Biochemist: How does a nanobody grip a surface where acids and bases lie among small polar groups, prolines and aromatic rings? That is the problem posed by this site on a DUF1569 domain-containing protein from Flavobacteriaceae.

The target: MALNLDLIQAQLNEMKEYISEKDIKNSSVSSAPVEWHLSHSLKVINNIISSLESSDPGNFKKEFSFWKVVIFLTRKIPRGRARSPKAVLPPEDITLEHLKGEWSKAKQNVSLINSFPGKAHFEHPYFKHLDRNQTKKFLEIHTEHHLKIIREILEKG

The starting nanobody: EVQLLESGGGEVQPGGSLRLSCAASGFKISKGITSWYRQAPGKQREWVSEIDPAGRTNYAESVKGRFTISRDNAKNTLYLQMSSLRAEDTAVYYCAKFDIIDHLTDGDHWGQGTLVTVKP

This is the structural model for those sequences.
Amino acid sequence: MALNLDLIQAQLNEMKEYISEKDIKNSSVSSAPVEWHLSHSLKVINNIISSLESSDPGNFKKEFSFWKVVIFLTRKIPRGRARSPKAVLPPEDITLEHLKGEWSKAKQNVSLINSFPGKAHFEHPYFKHLDRNQTKKFLEIHTEHHLKIIREILEKG
Amino acid sequence: EVQLLESGGGEVQPGGSLRLSCAASGFKISKGITSWYRQAPGKQREWVSEIDPAGRTNYAESVKGRFTISRDNAKNTLYLQMSSLRAEDTAVYYCAKFDIIDHLTDGDHWGQGTLVTVKP
């Protein structure tokens, strides 16, 4: 059964609009500028879809995960605590060219989600296996989390 | 425990070559994006190259055609073959494991770095 891609595609279109505002910061909202939230969200999309593509559907294992239950029931990712001092994120120079390239790759990858088997999966120590359908839902939740932060950094509704 | 250990740095003449290695443990490099970054003295860390779970590679424009990222899944090791080295390539090079959910973990994992010095 084909998945509805309208939400994730709309989220991608919204992210594209923010690329021109990549350098804007608001430390009362996030310690990271818009460009970090954009790059992180696009990397998550691209990494997870690449993982679906490379997975062996026969290896899919349905396992319990507390974090999977929490995120899918609430449809929210908690806003992060300050990173620990040992995990302070180093400065990164995220160029306009890099963001545009990641965006184009993400647009292409999202269009391919329905071409994967239903038991194609992404694996993570916290979530165990997410199948194709669950992965699409996770990408929507995770992307919206960062878009909400970007909208607040830019003081948009 | 996730660990990343870079090696292979050193001094080299302009136009020379080096091969960097990153031995990974506590995760499989084939299951996510792994990347090389570099930080020159007094500058922000710069993305250099990455390889995704499907084996596709990507490069910063400044290194394209000169650097090659690869991995050996059996050895769980990431490589960066650097050629045609220039003075501006002088930096500490880091390998990194991308963290998909930064607010649920301690963030991305980084190695200690390996210094590459291209003599003027």

Structural biologist: Every structure and binding effect here is computed, and nothing is measured. Numbering runs sequentially along each chain, with no antibody scheme, and all swaps are in the binder.

Biochemist: The first trial is F98→T + G107→S, in CDR3. How does it fare?

Structural biologist: It is a predicted loss, so the start stays. Neither design has a reliable placement on the target, leaving no contacts to explain the difference.

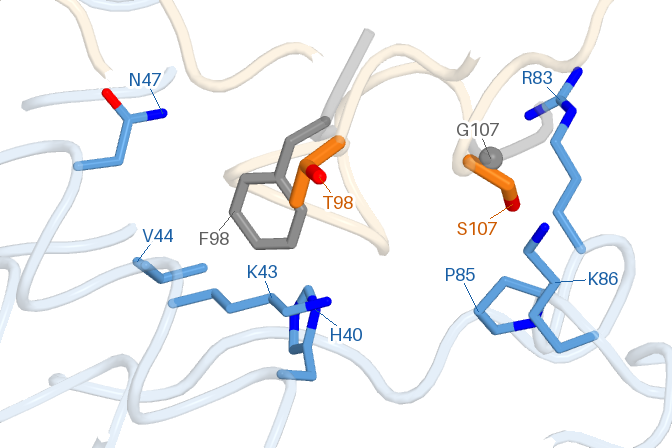
F98→T + G107→S, with old side chains gray, new ones orange, and target residues including H40, K43 and K86 blue. Throughout, dashed lines are the polar contacts of just the one model drawn; the text counts only contacts that most of the models share.

Biochemist: What about reversing a CDR3 charge with D108→R?

Structural biologist: That is a large predicted gain, and it carries forward. The binder now takes a defined position, with R108 forming a salt bridge to target E92 and lying against target K43 despite their like charges. Aspartate would plausibly be repelled by E92.

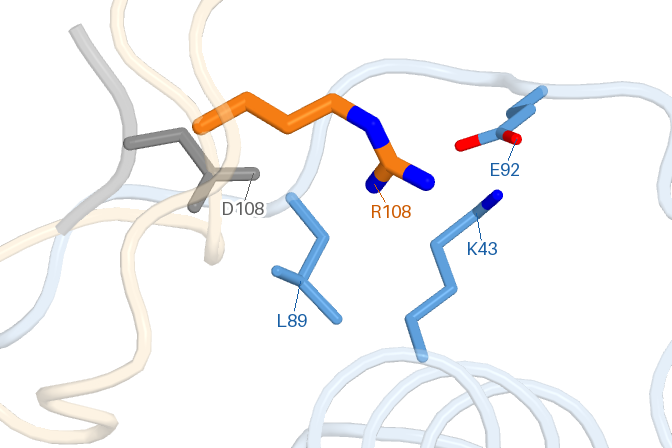
D108→R beside target K43, L89 and E92.

Biochemist: And P53→T, in CDR2?

Structural biologist: The modelled interface deteriorates against the best design so far, so proline stays. It rests on target S50 and S51, whereas threonine hydrogen-bonds to S50 and S54. Among other shifts, binder I33 loses its backbone hydrogen bond to target N47, so the new bonds may come at the expense of the surrounding fit.

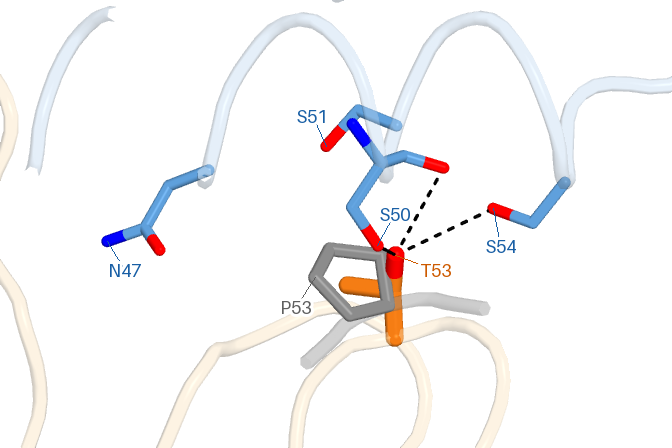
P53→T with target N47, S50, S51 and S54.

Biochemist: What does D106→L do in CDR3?

Structural biologist: It is predicted to impair binding severely and is dropped. D106 has a backbone hydrogen bond with target W36; with leucine, the binder's whole placement becomes uncertain. Aspartate may help shape the loop for that bond.

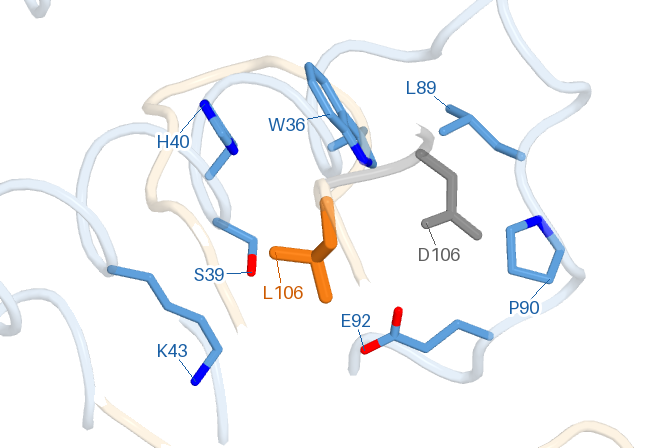
D106→L laid onto the earlier design's pose, near target W36, H40 and L89.

Biochemist: How about D102→H in the same loop?

Structural biologist: Predicted binding is essentially unchanged, and D102 stays. Aspartate hydrogen-bonds to target H40 and H146. Histidine keeps only the H146 bond but nestles against target W36, H40 and H146, perhaps an even trade.

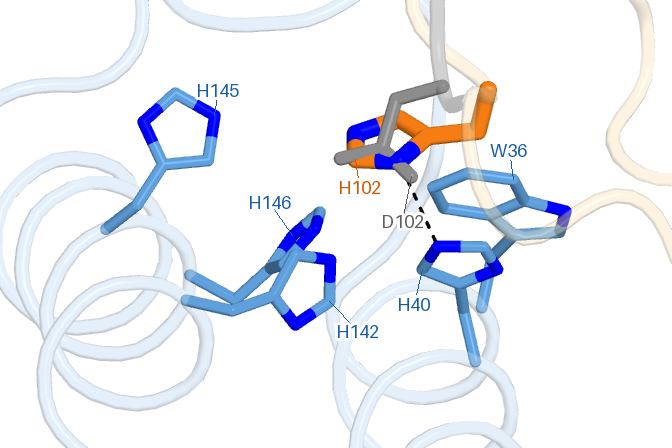
D102→H among target W36, H40 and H146.

Biochemist: What if CDR3 takes R108→L?

Structural biologist: That variant is less likely to bind, by the model, so arginine remains. Leucine cannot pair with target E92 and finds no lasting contact. The salt bridge from binder E50 to target K43 also goes, suggesting that these charges work as a network.

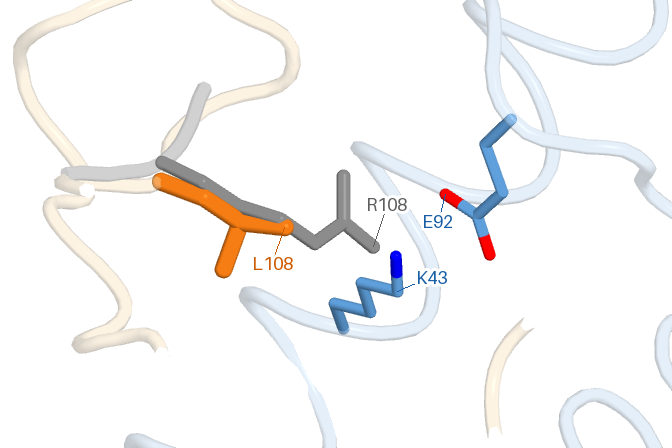
R108→L with target K43 and E92.

Biochemist: And I33→Q + I100→S, in CDR1 and CDR3?

Structural biologist: The pair is computed to be about neutral and is not kept. Glutamine preserves both the packing and the backbone hydrogen bond with target N47. I100 lies against target F122, H124 and P125, while serine touches I48 instead. Binder I101 shifts from target P125 and Y126 to F122, H124 and F127, which may compensate.

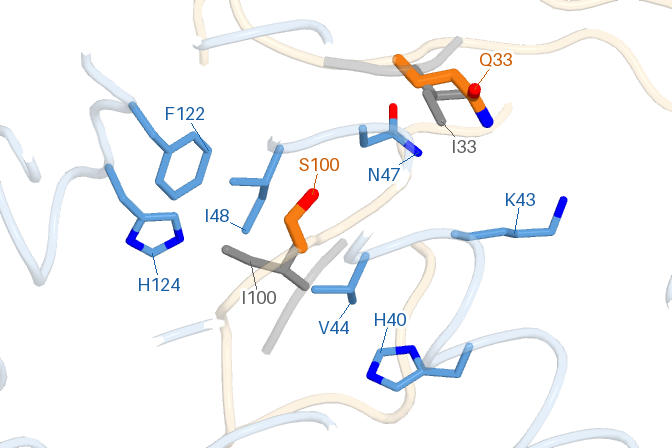
I33→Q + I100→S near target N47, I48, F122 and H124.

Biochemist: What comes of H103→F, in CDR3?

Structural biologist: It is computed to be unfavorable, and histidine stays. H103 only grazes target P78, G80 and H145, while phenylalanine settles against target I77 and H124. Binder E50 loses its salt bridge to target K43, however, which may outweigh the added packing.

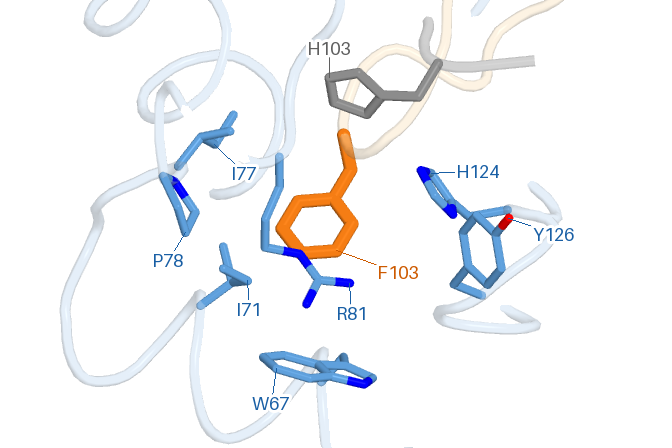
H103→F, with the old binder laid onto the new pose, near target I77, P78 and H124.

Biochemist: And I100→N, also in CDR3?

Structural biologist: A large predicted loss, so isoleucine remains. No dependable pose replaces its fit against target F122, H124 and P125. A polar amide may suit that patch poorly, but polarity cannot be the whole explanation, since serine is tolerated alongside I33→Q.

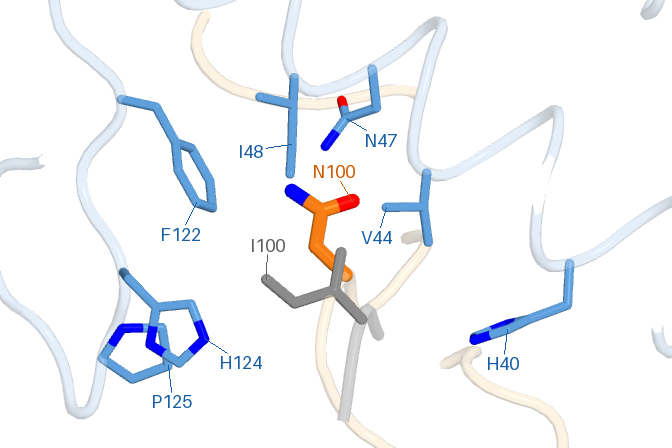
I100→N with target F122, H124 and P125.

Biochemist: How does D52→M fare in CDR2?

Structural biologist: The modelled interface improves, making this the best design so far. Aspartate touches and hydrogen-bonds to target S50. Methionine gives up the bond but lies along both N46 and S50. Its flexible, uncharged chain probably costs less to bury against this target helix than a carboxylate does.

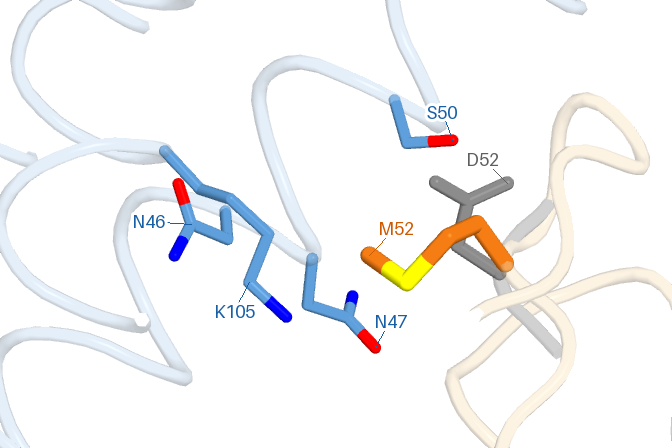
D52→M beside target N46, N47 and S50.

Biochemist: And D106→Y, in CDR3?

Structural biologist: It is computed to be strongly unfavorable and is dropped. D106 has its backbone hydrogen bond with target W36 and touches L89, while tyrosine leaves no reliable pose. As with leucine, a bulkier, uncharged residue may disturb the loop.

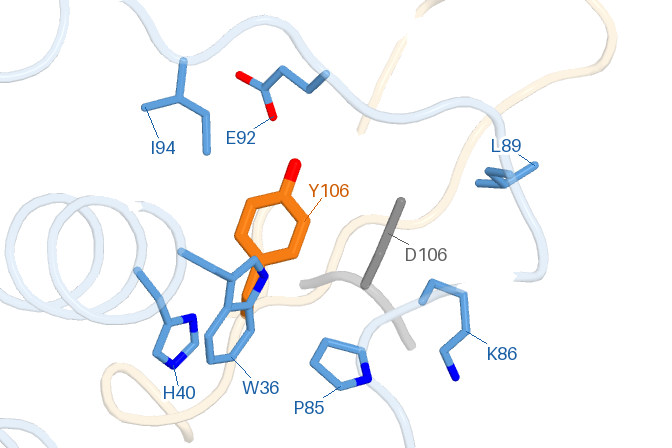
D106→Y laid onto the earlier design's pose, near target W36, H40 and L89.

Biochemist: What about K31→N + R108→N, in CDR1 and CDR3?

Structural biologist: By the model, that design is far less likely to bind, and it is set aside. K31 forms a salt bridge with target E123, as R108 does with E92; with both neutral, the binder has no settled position. Lost charge pairing is a likely cause, though the trial cannot apportion it between the swaps.

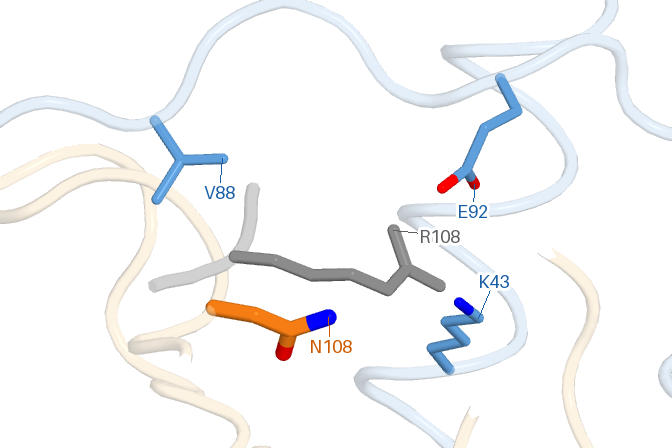
R108→N with target K43, V88 and E92.

Biochemist: What happens with G32→Y + N58→G, in CDR1 and CDR2?

Structural biologist: Together they are predicted to improve binding, and both carry forward. G32 just brushes target N47, and tyrosine brushes N47 and P125. Position 58 gives up its contact with target K105. Binder K31 gains a backbone hydrogen bond to target N47 and I33 reaches target K43, while P53 leaves target S51. CDR1 may sit better, but neither swap can be credited alone.

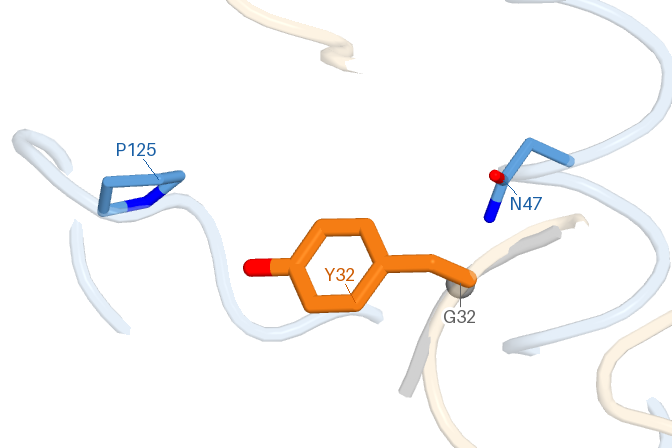
G32→Y beside target N47 and P125.

Biochemist: And F98→Q + L104→D, in CDR3?

Structural biologist: A predicted gain, giving a new best design so far. F98 covers target H40, K43, V44 and N47, whereas glutamine retains only K43. L104 hardly reaches target S84 and P85, but aspartate forms a salt bridge with K86. That pairing may outweigh the lost packing, although the swaps are not tested separately.

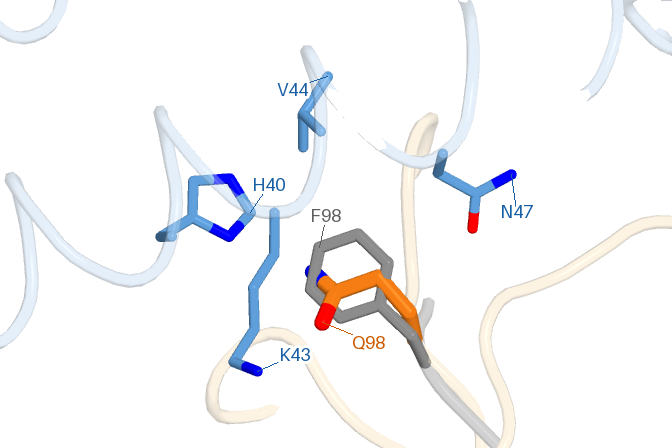
F98→Q with target H40, K43, V44 and N47.

Biochemist: What does A54→H do in CDR2?

Structural biologist: The modelled interface deteriorates sharply, so alanine stays. A54 has a backbone hydrogen bond with target S50 and rests against E53. With histidine the pose is uncertain, perhaps because the ring lacks room.

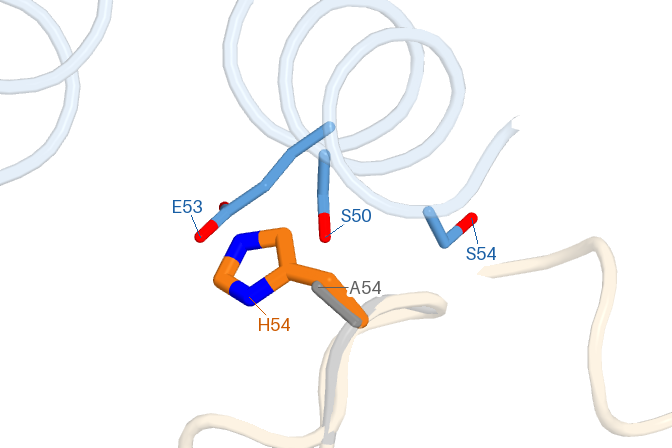
A54→H laid onto the earlier design's pose, with target S50, E53 and S54.

Biochemist: And G58→L in that loop?

Structural biologist: It is a large predicted loss, and glycine remains. G58 only skims target K105. Leucine contacts target K105 and Q108, but the binder sits differently, suggesting that the earlier arrangement cannot accommodate it.

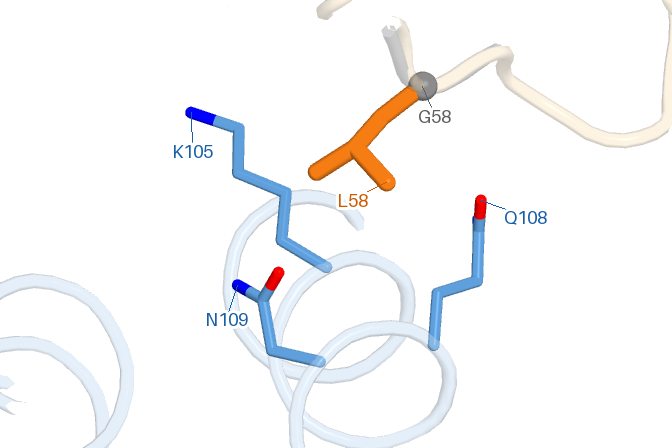
G58→L, with the old binder laid onto the new pose, near target K105, Q108 and N109.

Biochemist: How about H103→L + D106→G, in CDR3?

Structural biologist: The pair is predicted to impair binding greatly and is not kept. H103 lightly touches target R79, P85 and K86, while D106 has its backbone bond with target W36 and rests on P90. The variant cannot be placed reliably. Losing aspartate would fit the other results at 106, and would mean bulk is not the only issue, but H103→L may contribute.

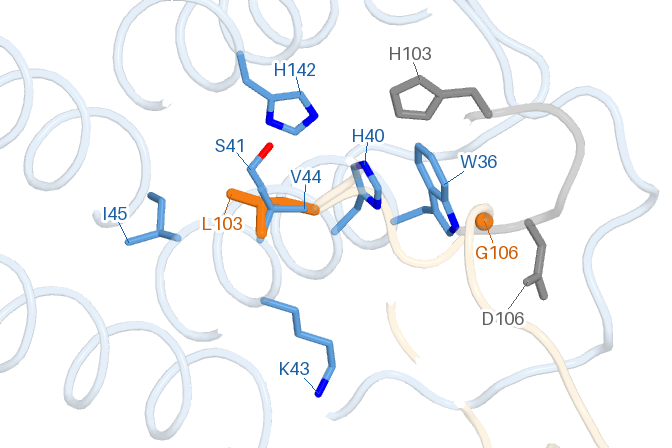
H103→L + D106→G laid onto the earlier design's pose, near target W36, H40 and K43.

Biochemist: Which design ranks highest overall?

Structural biologist: The one carrying G32→Y + D52→M + N58→G + F98→Q + L104→D + D108→R. It has a confidently predicted interface and, by the model, is far more likely to bind than the start.

Its sequence: EVQLLESGGGEVQPGGSLRLSCAASGFKISKYITSWYRQAPGKQREWVSEIMPAGRTGYAESVKGRFTISRDNAKNTLYLQMSSLRAEDTAVYYCAKQDIIDHDTDGRHWGQGTLVTVKP

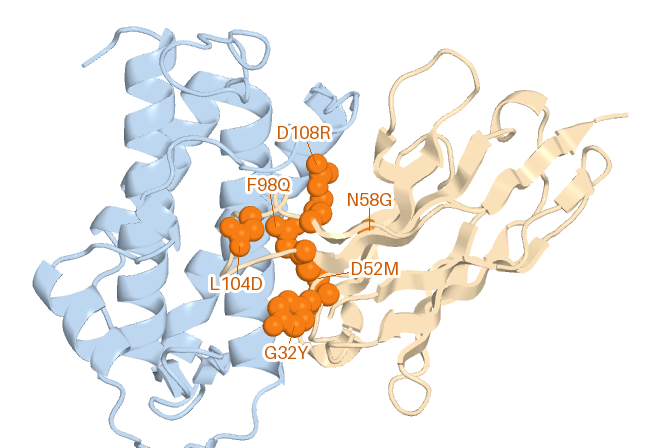
The whole final complex, with the target pale blue, the binder pale orange, and side chains that differ from the start as orange spheres.

Biochemist: So what does this target want from a binder?

Structural biologist: The predictions favor complementary charges: binder R108 and K31 facing target E92 and E123, binder E50 facing target K43 and K105, and binder D104 facing target K86. Along the helix bearing target N47 and S50, they favor backbone hydrogen bonds from CDR1 and CDR2, with methionine at binder position 52, proline at 53 and a small residue at 54. Binder I100 and I101 cover the patch around target F122, H124 and P125, while framework Q44, R45 and W110 meet the target loop from P90 to D93.

They disfavor replacing binder D106, removing the positive charge at 108, asparagine at 100, phenylalanine at 103, and bulky residues at 54 or 58. Extra local contacts appear to help only when the surrounding fit survives.